Scientist: This site on a CYTH domain-containing protein from Planctomycetota combines a strand edge, whose backbone offers hydrogen bonds, with greasy side chains set among charged ones. How does an 84-residue minibinder satisfy both?

The target is MSAEIERVYLLRALPTPLPHGEVWRIDQGYLPLAPVAPYQLEGRLRRITHSDGSIEHIHTIKSGIGLVRQEIERSIDPETFAREWPRTIGRRLEKVRTRISVGDRLWEIDQFTQIPLVLAECELPSTDAPLDIPDWLAPFIVREVTEEPAFRNAELALRSGLLTGQ

The starting binder is GKFKFNINLPLEGITREDVAVILLMMLYLLGEPIEDDEDKKLFEKYVDNTYKYLKRKAKGMTLEEFKRELEKAAEKFLEARAAR

In silico complex, binder last:
């Protein structure tokens, strides 16, 4: 059983043409967590607005310790989301995610709405798994940024908060 | 609501620390973080008991049964804390 593994690419622009895929509008924010020694947890709230107008609210916790990084999440009701959302001020991002299936791979193309940034992500079953870049995507790739801390969503949320005052 | 787990462990290789972290993550998602030393001591007891049980049973346990046992352990801890 391998860890959840992603490759992340910086794009110069949203691909045109973009293949059909499920579109999500994402509003996301990071909670201040007190560390529980020896553990360090990262809390995240996400609102997903689907193309049909339906809305999901998700609370996710990630761990950076242990055998493999673990992620647990729970759907929460809108009242809980609204009560907790103010705690994310200064650490928020907004993006439109297009989810495109290519063979057995899922590509997620994230166009951030508050900063001039487009990322492509693909989850892999292992670090060694081959990944073919689709023809519709390849011309738009600037470089792989998988290991660059500045492109982690928590860092992007902080940057977006600084730029927007949100 | 139910928890969704993105946990990539070999169940037979689970450590006490893995159990402790997962239970803490569940408590946080439930809005019930551990904030004092007495609750931490009780929590550590539940971590120990849960780890020992899972270690004995992991060979014959599906991932879904494993997740269910962790959910039960978190619930039992919260019941014990509330009864104190």

Colleague: It pairs a short strand with the target's E71 to E73 and lays its first helix across the target's Y39, L41, I61 and I72. Every structure and binding outcome here is computed, not measured.

Scientist: Take binder substitutions I7N, N8D, A20R and I34F. I7 grazes target Q70 and E71, N8 meets S2, A20 grazes Y39, and I34 has no steady partner. Which way does predicted affinity shift?

Colleague: Upward, making this the best design so far. N7 hydrogen-bonds to the target's E71 backbone, D8 to S2 and R20 to Y39, while F34 stays unengaged. Those bonds may help, but no substitution earns individual credit.

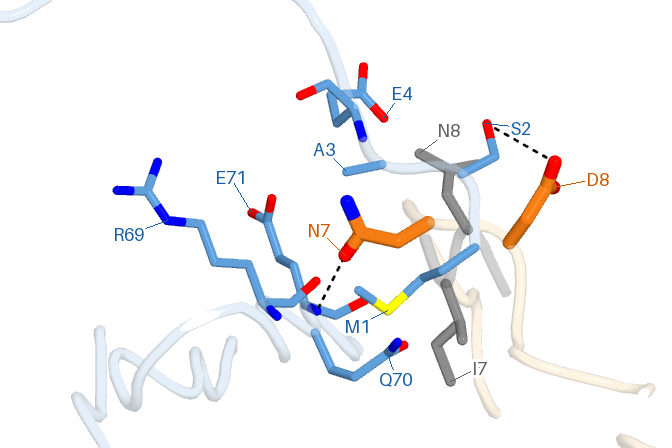
I7N and N8D near target S2, Q70 and E71, with old side chains gray, new ones orange and target residues blue. Throughout, dashed lines are the polar contacts of just the one model drawn; the text counts only contacts that most of the models share.

Scientist: Tag N6Q, M25R, Y28D and L30M as better, worse or tied. N6 pairs with target E71, M25 nestles among L41, I61 and I72, Y28 meets A34, V36 and L41, and L30 brushes R74.

Colleague: Far worse, with no reliable complex predicted. Burying charges at binder positions 25 and 28 is a plausible cause.

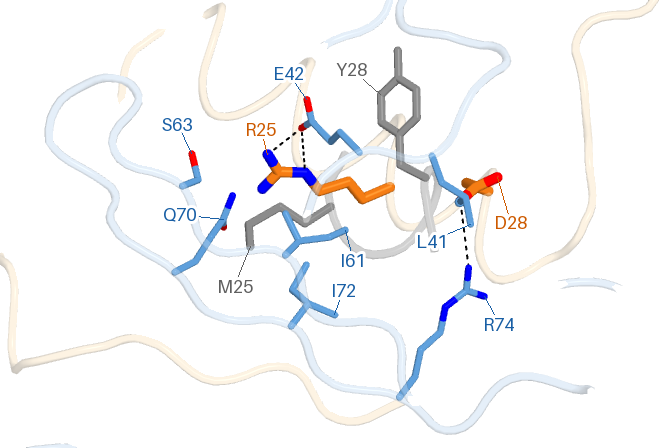
M25R and Y28D near target L41, I61 and I72.

Scientist: If I introduce F3W, L24E, L29G and L30V, does predicted binding drop? F3 touches target I72, L24 covers V36, Y39 and L41, L29 spans H59 to I61 and I72 to R74, and L30 brushes R74.

Colleague: Yes, sharply, and the docking becomes uncertain. Swapping leucines for a charge and a glycine probably strips away hydrophobic contact.

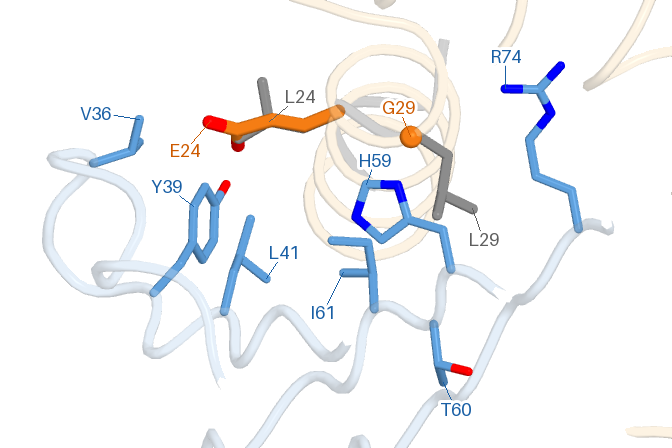
L29G and L24E, overlaid on the earlier pose, near target Y39, L41 and I61.

Scientist: Consider L11P, G13K, M26L and Y28F. L11 and G13 lack steady partners, M26 grazes target I72, and Y28 meets A34, V36 and L41. Do they raise, lower or preserve binding?

Colleague: They raise it in the prediction, and all carry forward. L26 settles against target I72, and F28 reaches L33, V36, L41 and I61. Shedding the hydroxyl may suit that greasy patch, though P11 and K13 could contribute without touching the target.

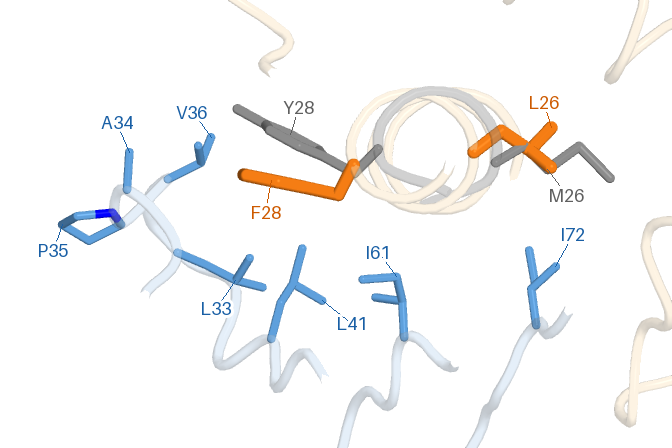
Y28F and M26L near target V36, L41, I61 and I72.

Scientist: True or false: K4L, E17M, M25Q and F28W boost predicted affinity. K4 pairs with target E73, E17 hydrogen-bonds to Y39, and M25 and F28 both touch L41 and I61.

Colleague: False; it falls steeply, leaving no trustworthy arrangement. Glutamine's polarity or tryptophan's bulk could be responsible.

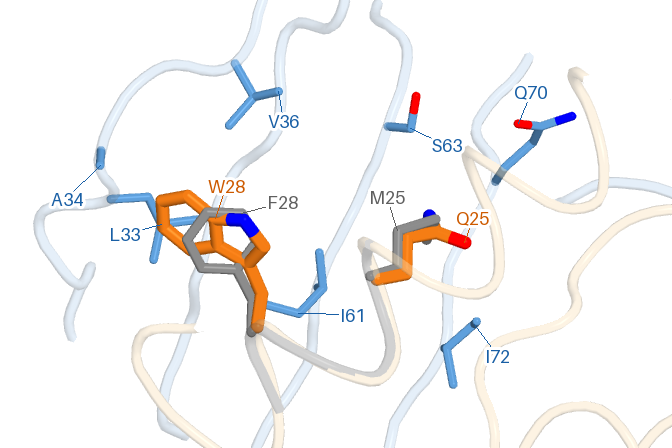
F28W and M25Q, overlaid on the earlier pose, near target V36, I61 and I72.

Scientist: Where does F28S alone send affinity? The ring rests against target L33, V36, L41 and I61.

Colleague: Far downward, with no dependable binding mode predicted. Small, polar serine presumably leaves that hydrophobic patch uncovered.

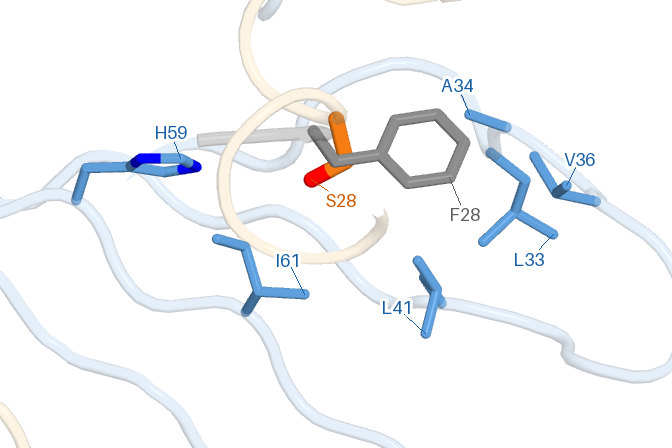
F28S near target L33, V36, L41 and I61.

Scientist: Better, worse or tied for F3L, R20W, I22A and F34Y? F3 lies against target I72 and R74, R20 bonds to Y39, I22 skims I72, and F34 skims V36.

Colleague: Much worse; the prediction cannot place the binder convincingly. Losing F3's ring or R20's bond might matter, as might weaker helix packing around A22.

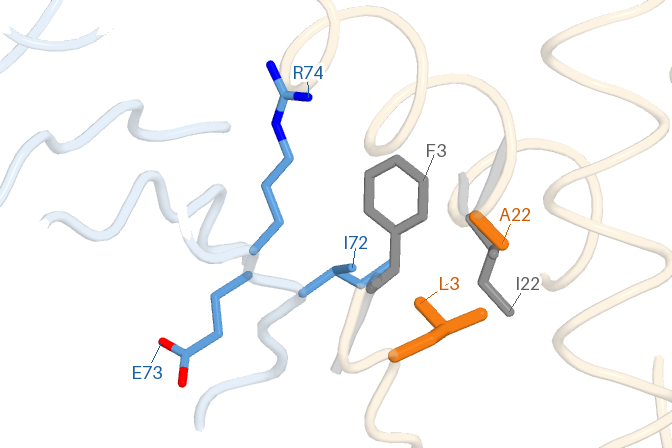
F3L and I22A, overlaid on the earlier pose, near target I72 and R74.

Scientist: Does binding go down with just M25Q? The methionine touches target L41, I61, S63 and Q70 to I72.

Colleague: Yes, predicted binding drops heavily and no credible complex emerges. Glutamine is similar in size, so the likely problem is burying its amide. This alone could account for the earlier variant containing it.

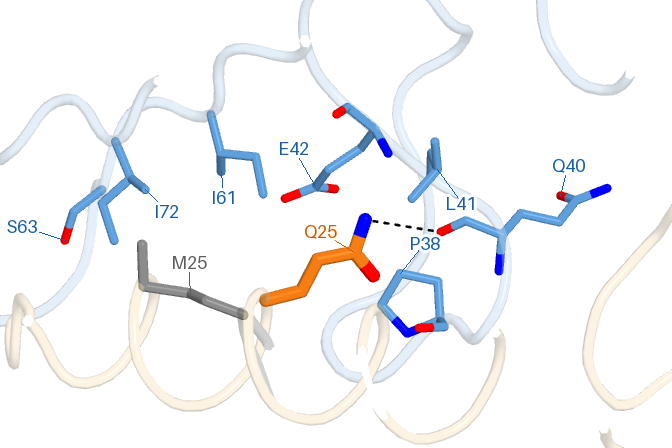
M25Q near target L41, I61 and I72.

Scientist: What does D8Q do to binding? D8 shares a backbone hydrogen bond with target M1.

Colleague: It lowers it greatly in the model. Q8 only brushes target M1 and S2, and binder E17, L24 and L29 lose their respective links to Y39, L41 and T60. The shorter aspartate may position the loop better, though the distant losses lack a clear explanation.

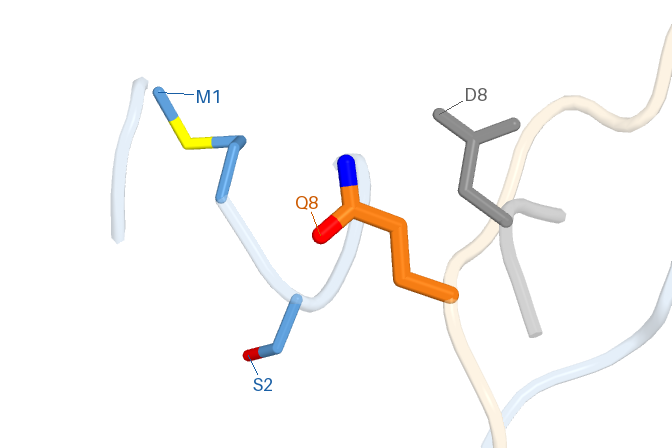
D8Q near target M1 and S2.

Scientist: True or false: N7F, M25N, F28Y and G60D strengthen binding. N7 touches target Q70, M25 and F28 share L41 and I61, and G60 has no steady partner.

Colleague: False; the predicted result is far poorer, and the binder's placement is doubtful. Tyrosine was accommodated at 28 earlier, so I suspect another amide at 25 more.

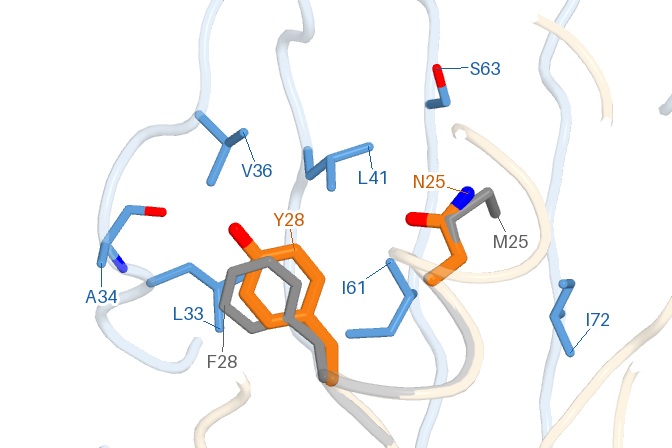
F28Y and M25N, overlaid on the earlier pose, near target L41, I61 and I72.

Scientist: Predict the direction for F3R, K4I, N7H and L24V. F3 meets target I72 and R74, K4 pairs with E73, N7 touches Q70, and L24 covers V36, Y39 and L41.

Colleague: Steeply downward is the expectation, with no settled complex. Arginine might repel target R74 and valine might fall short of leucine's partners, but neither is isolated.

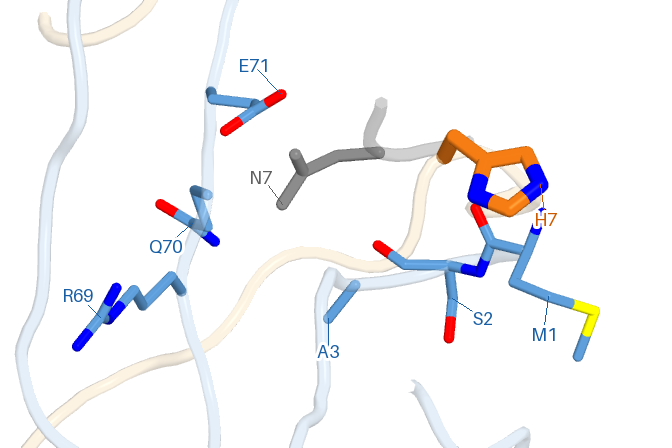
N7H, overlaid on the earlier pose, near target S2, Q70 and E71.

Scientist: How would you tag V21F? The valine sits against target Y39.

Colleague: Far worse, as predicted. F21 keeps target Y39 and reaches L41, S63 and Q70, but binder M25 loses L41. The ring may crowd the helix's fit despite touching more.

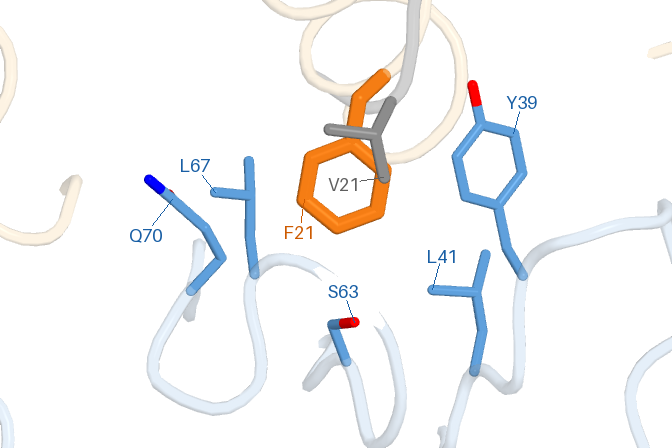
V21F near target Y39, L41, S63 and Q70.

Scientist: If I introduce F3L, K4R, D8S and F28Q, does binding fall? F3 meets target I72 and R74, K4 and D8 make backbone bonds to E73 and M1, and F28 covers V36, L41 and I61.

Colleague: Yes, severely in the prediction, and no firm docking remains. A polar residue replacing the ring at 28 echoes F28S, though the other substitutions may contribute.

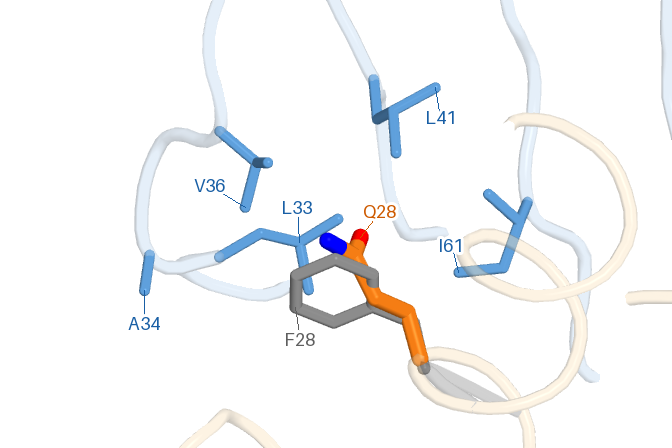
F28Q, overlaid on the earlier pose, near target V36, L41 and I61.

Scientist: Consider N7I, restoring the starting residue. N7 touches target Q70. Is binding raised, lowered or preserved?

Colleague: Raised, by prediction, giving a new best design so far. I7 contacts target M1, Q70 and I72 and forms a backbone bond with S2. Binder L63, F66 and K67 also gather around target M1, suggesting that isoleucine helps enclose that greasy side chain. The earlier gain may thus have come despite I7N.

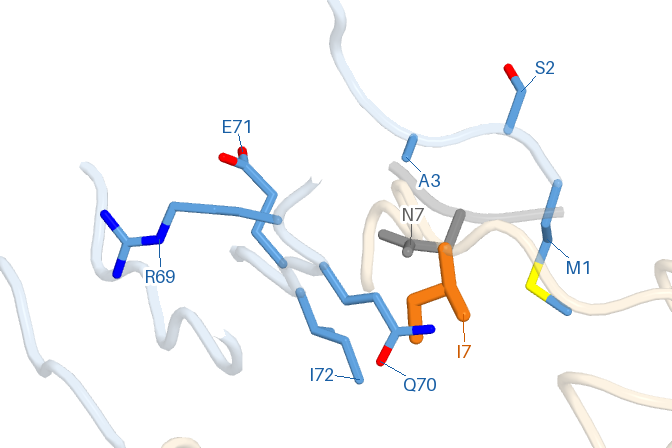
N7I near target M1, S2, Q70 and I72.

Scientist: True or false: N6Q, I7L, E17S and R20L improve affinity. N6 bonds to target E71, I7 meets M1, Q70 and I72, and E17 and R20 both hydrogen-bond to Y39.

Colleague: False; predicted affinity declines. Q6 keeps the backbone pairing with target E71 but loses the additional hydrogen bond, and L7 loses I72. S17 disengages, while L20 touches Y39 without bonding. These losses probably add up.

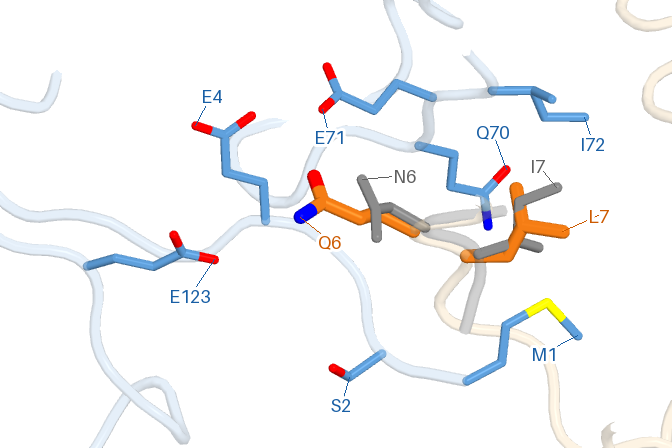
N6Q and I7L near target M1, E71 and I72.

Scientist: Which way for K2R, I7T, M25F and L26R? K2 skims target E73 and R74, while I7, M25 and L26 converge on I72.

Colleague: Strongly downward, with no persuasive complex predicted. Adding polarity, bulk and charge around target I72 plausibly disrupts that hydrophobic cluster.

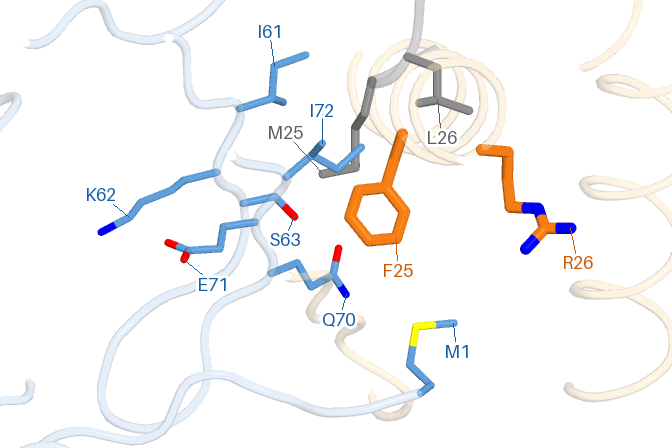
M25F and L26R near target I61, Q70 and I72.

Scientist: Better, worse or tied for L24K? The leucine covers target V36, Y39 and L41.

Colleague: Far worse in the prediction. K24 retains only target V36. Binder M25 regains L41, but I7 and R20 lose their bonds to target S2 and Y39, and binder E32 loses a salt bridge to target R87. Lysine's charge probably suits this patch poorly.

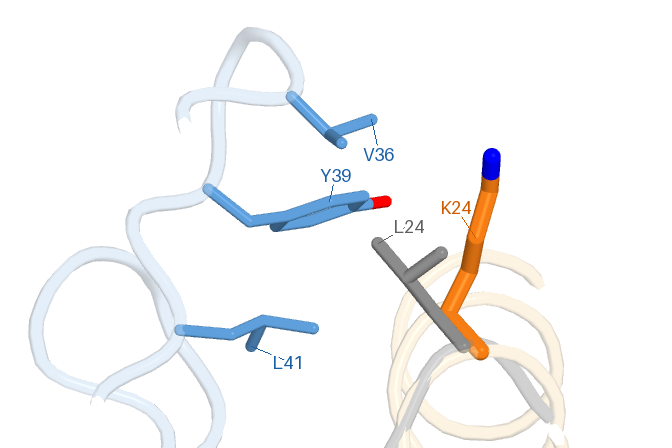
L24K near target V36, Y39 and L41.

Scientist: Which design is best overall?

Colleague: The N7I variant, with a confidently modelled interface and far better predicted binding than the start. It keeps N8D, L11P, G13K, A20R, M26L, Y28F and I34F.

Its sequence is GKFKFNIDLPPEKITREDVRVILLMLLFLLGEPFEDDEDKKLFEKYVDNTYKYLKRKAKGMTLEEFKRELEKAAEKFLEARAAR

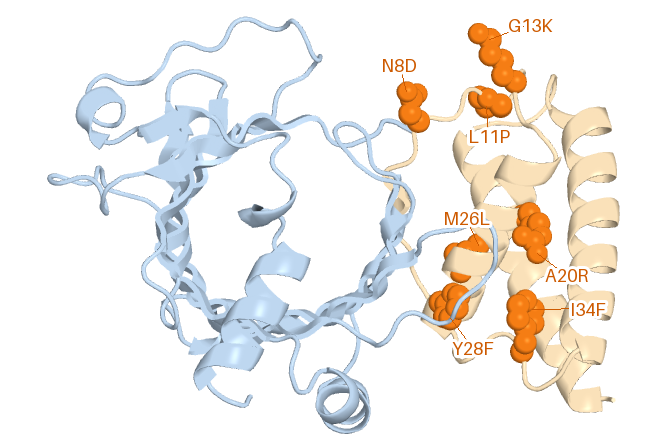
The whole final complex, with the target pale blue, the binder pale orange and side chains differing from the start as orange spheres.

Scientist: So what does this target want?

Colleague: The predictions favor a hydrophobic helix face beside a paired strand. Single substitutions support leucine at binder position 24, methionine at 25 and an aromatic ring at 28, together covering target V36, Y39, L41, I61 and I72. They also favor compact valine at 21, isoleucine at 7 against target M1, and aspartate over glutamine at 8.

With less direct evidence, they favor keeping binder K4 and N6 paired with target E73 and E71, greasy F3, F5, L26 and L29 around target I72, and polar E17 and R20 bonded to target Y39. Avoid charge at binder position 24, polar replacements for M25 or the ring at 28, and extra bulk at 21.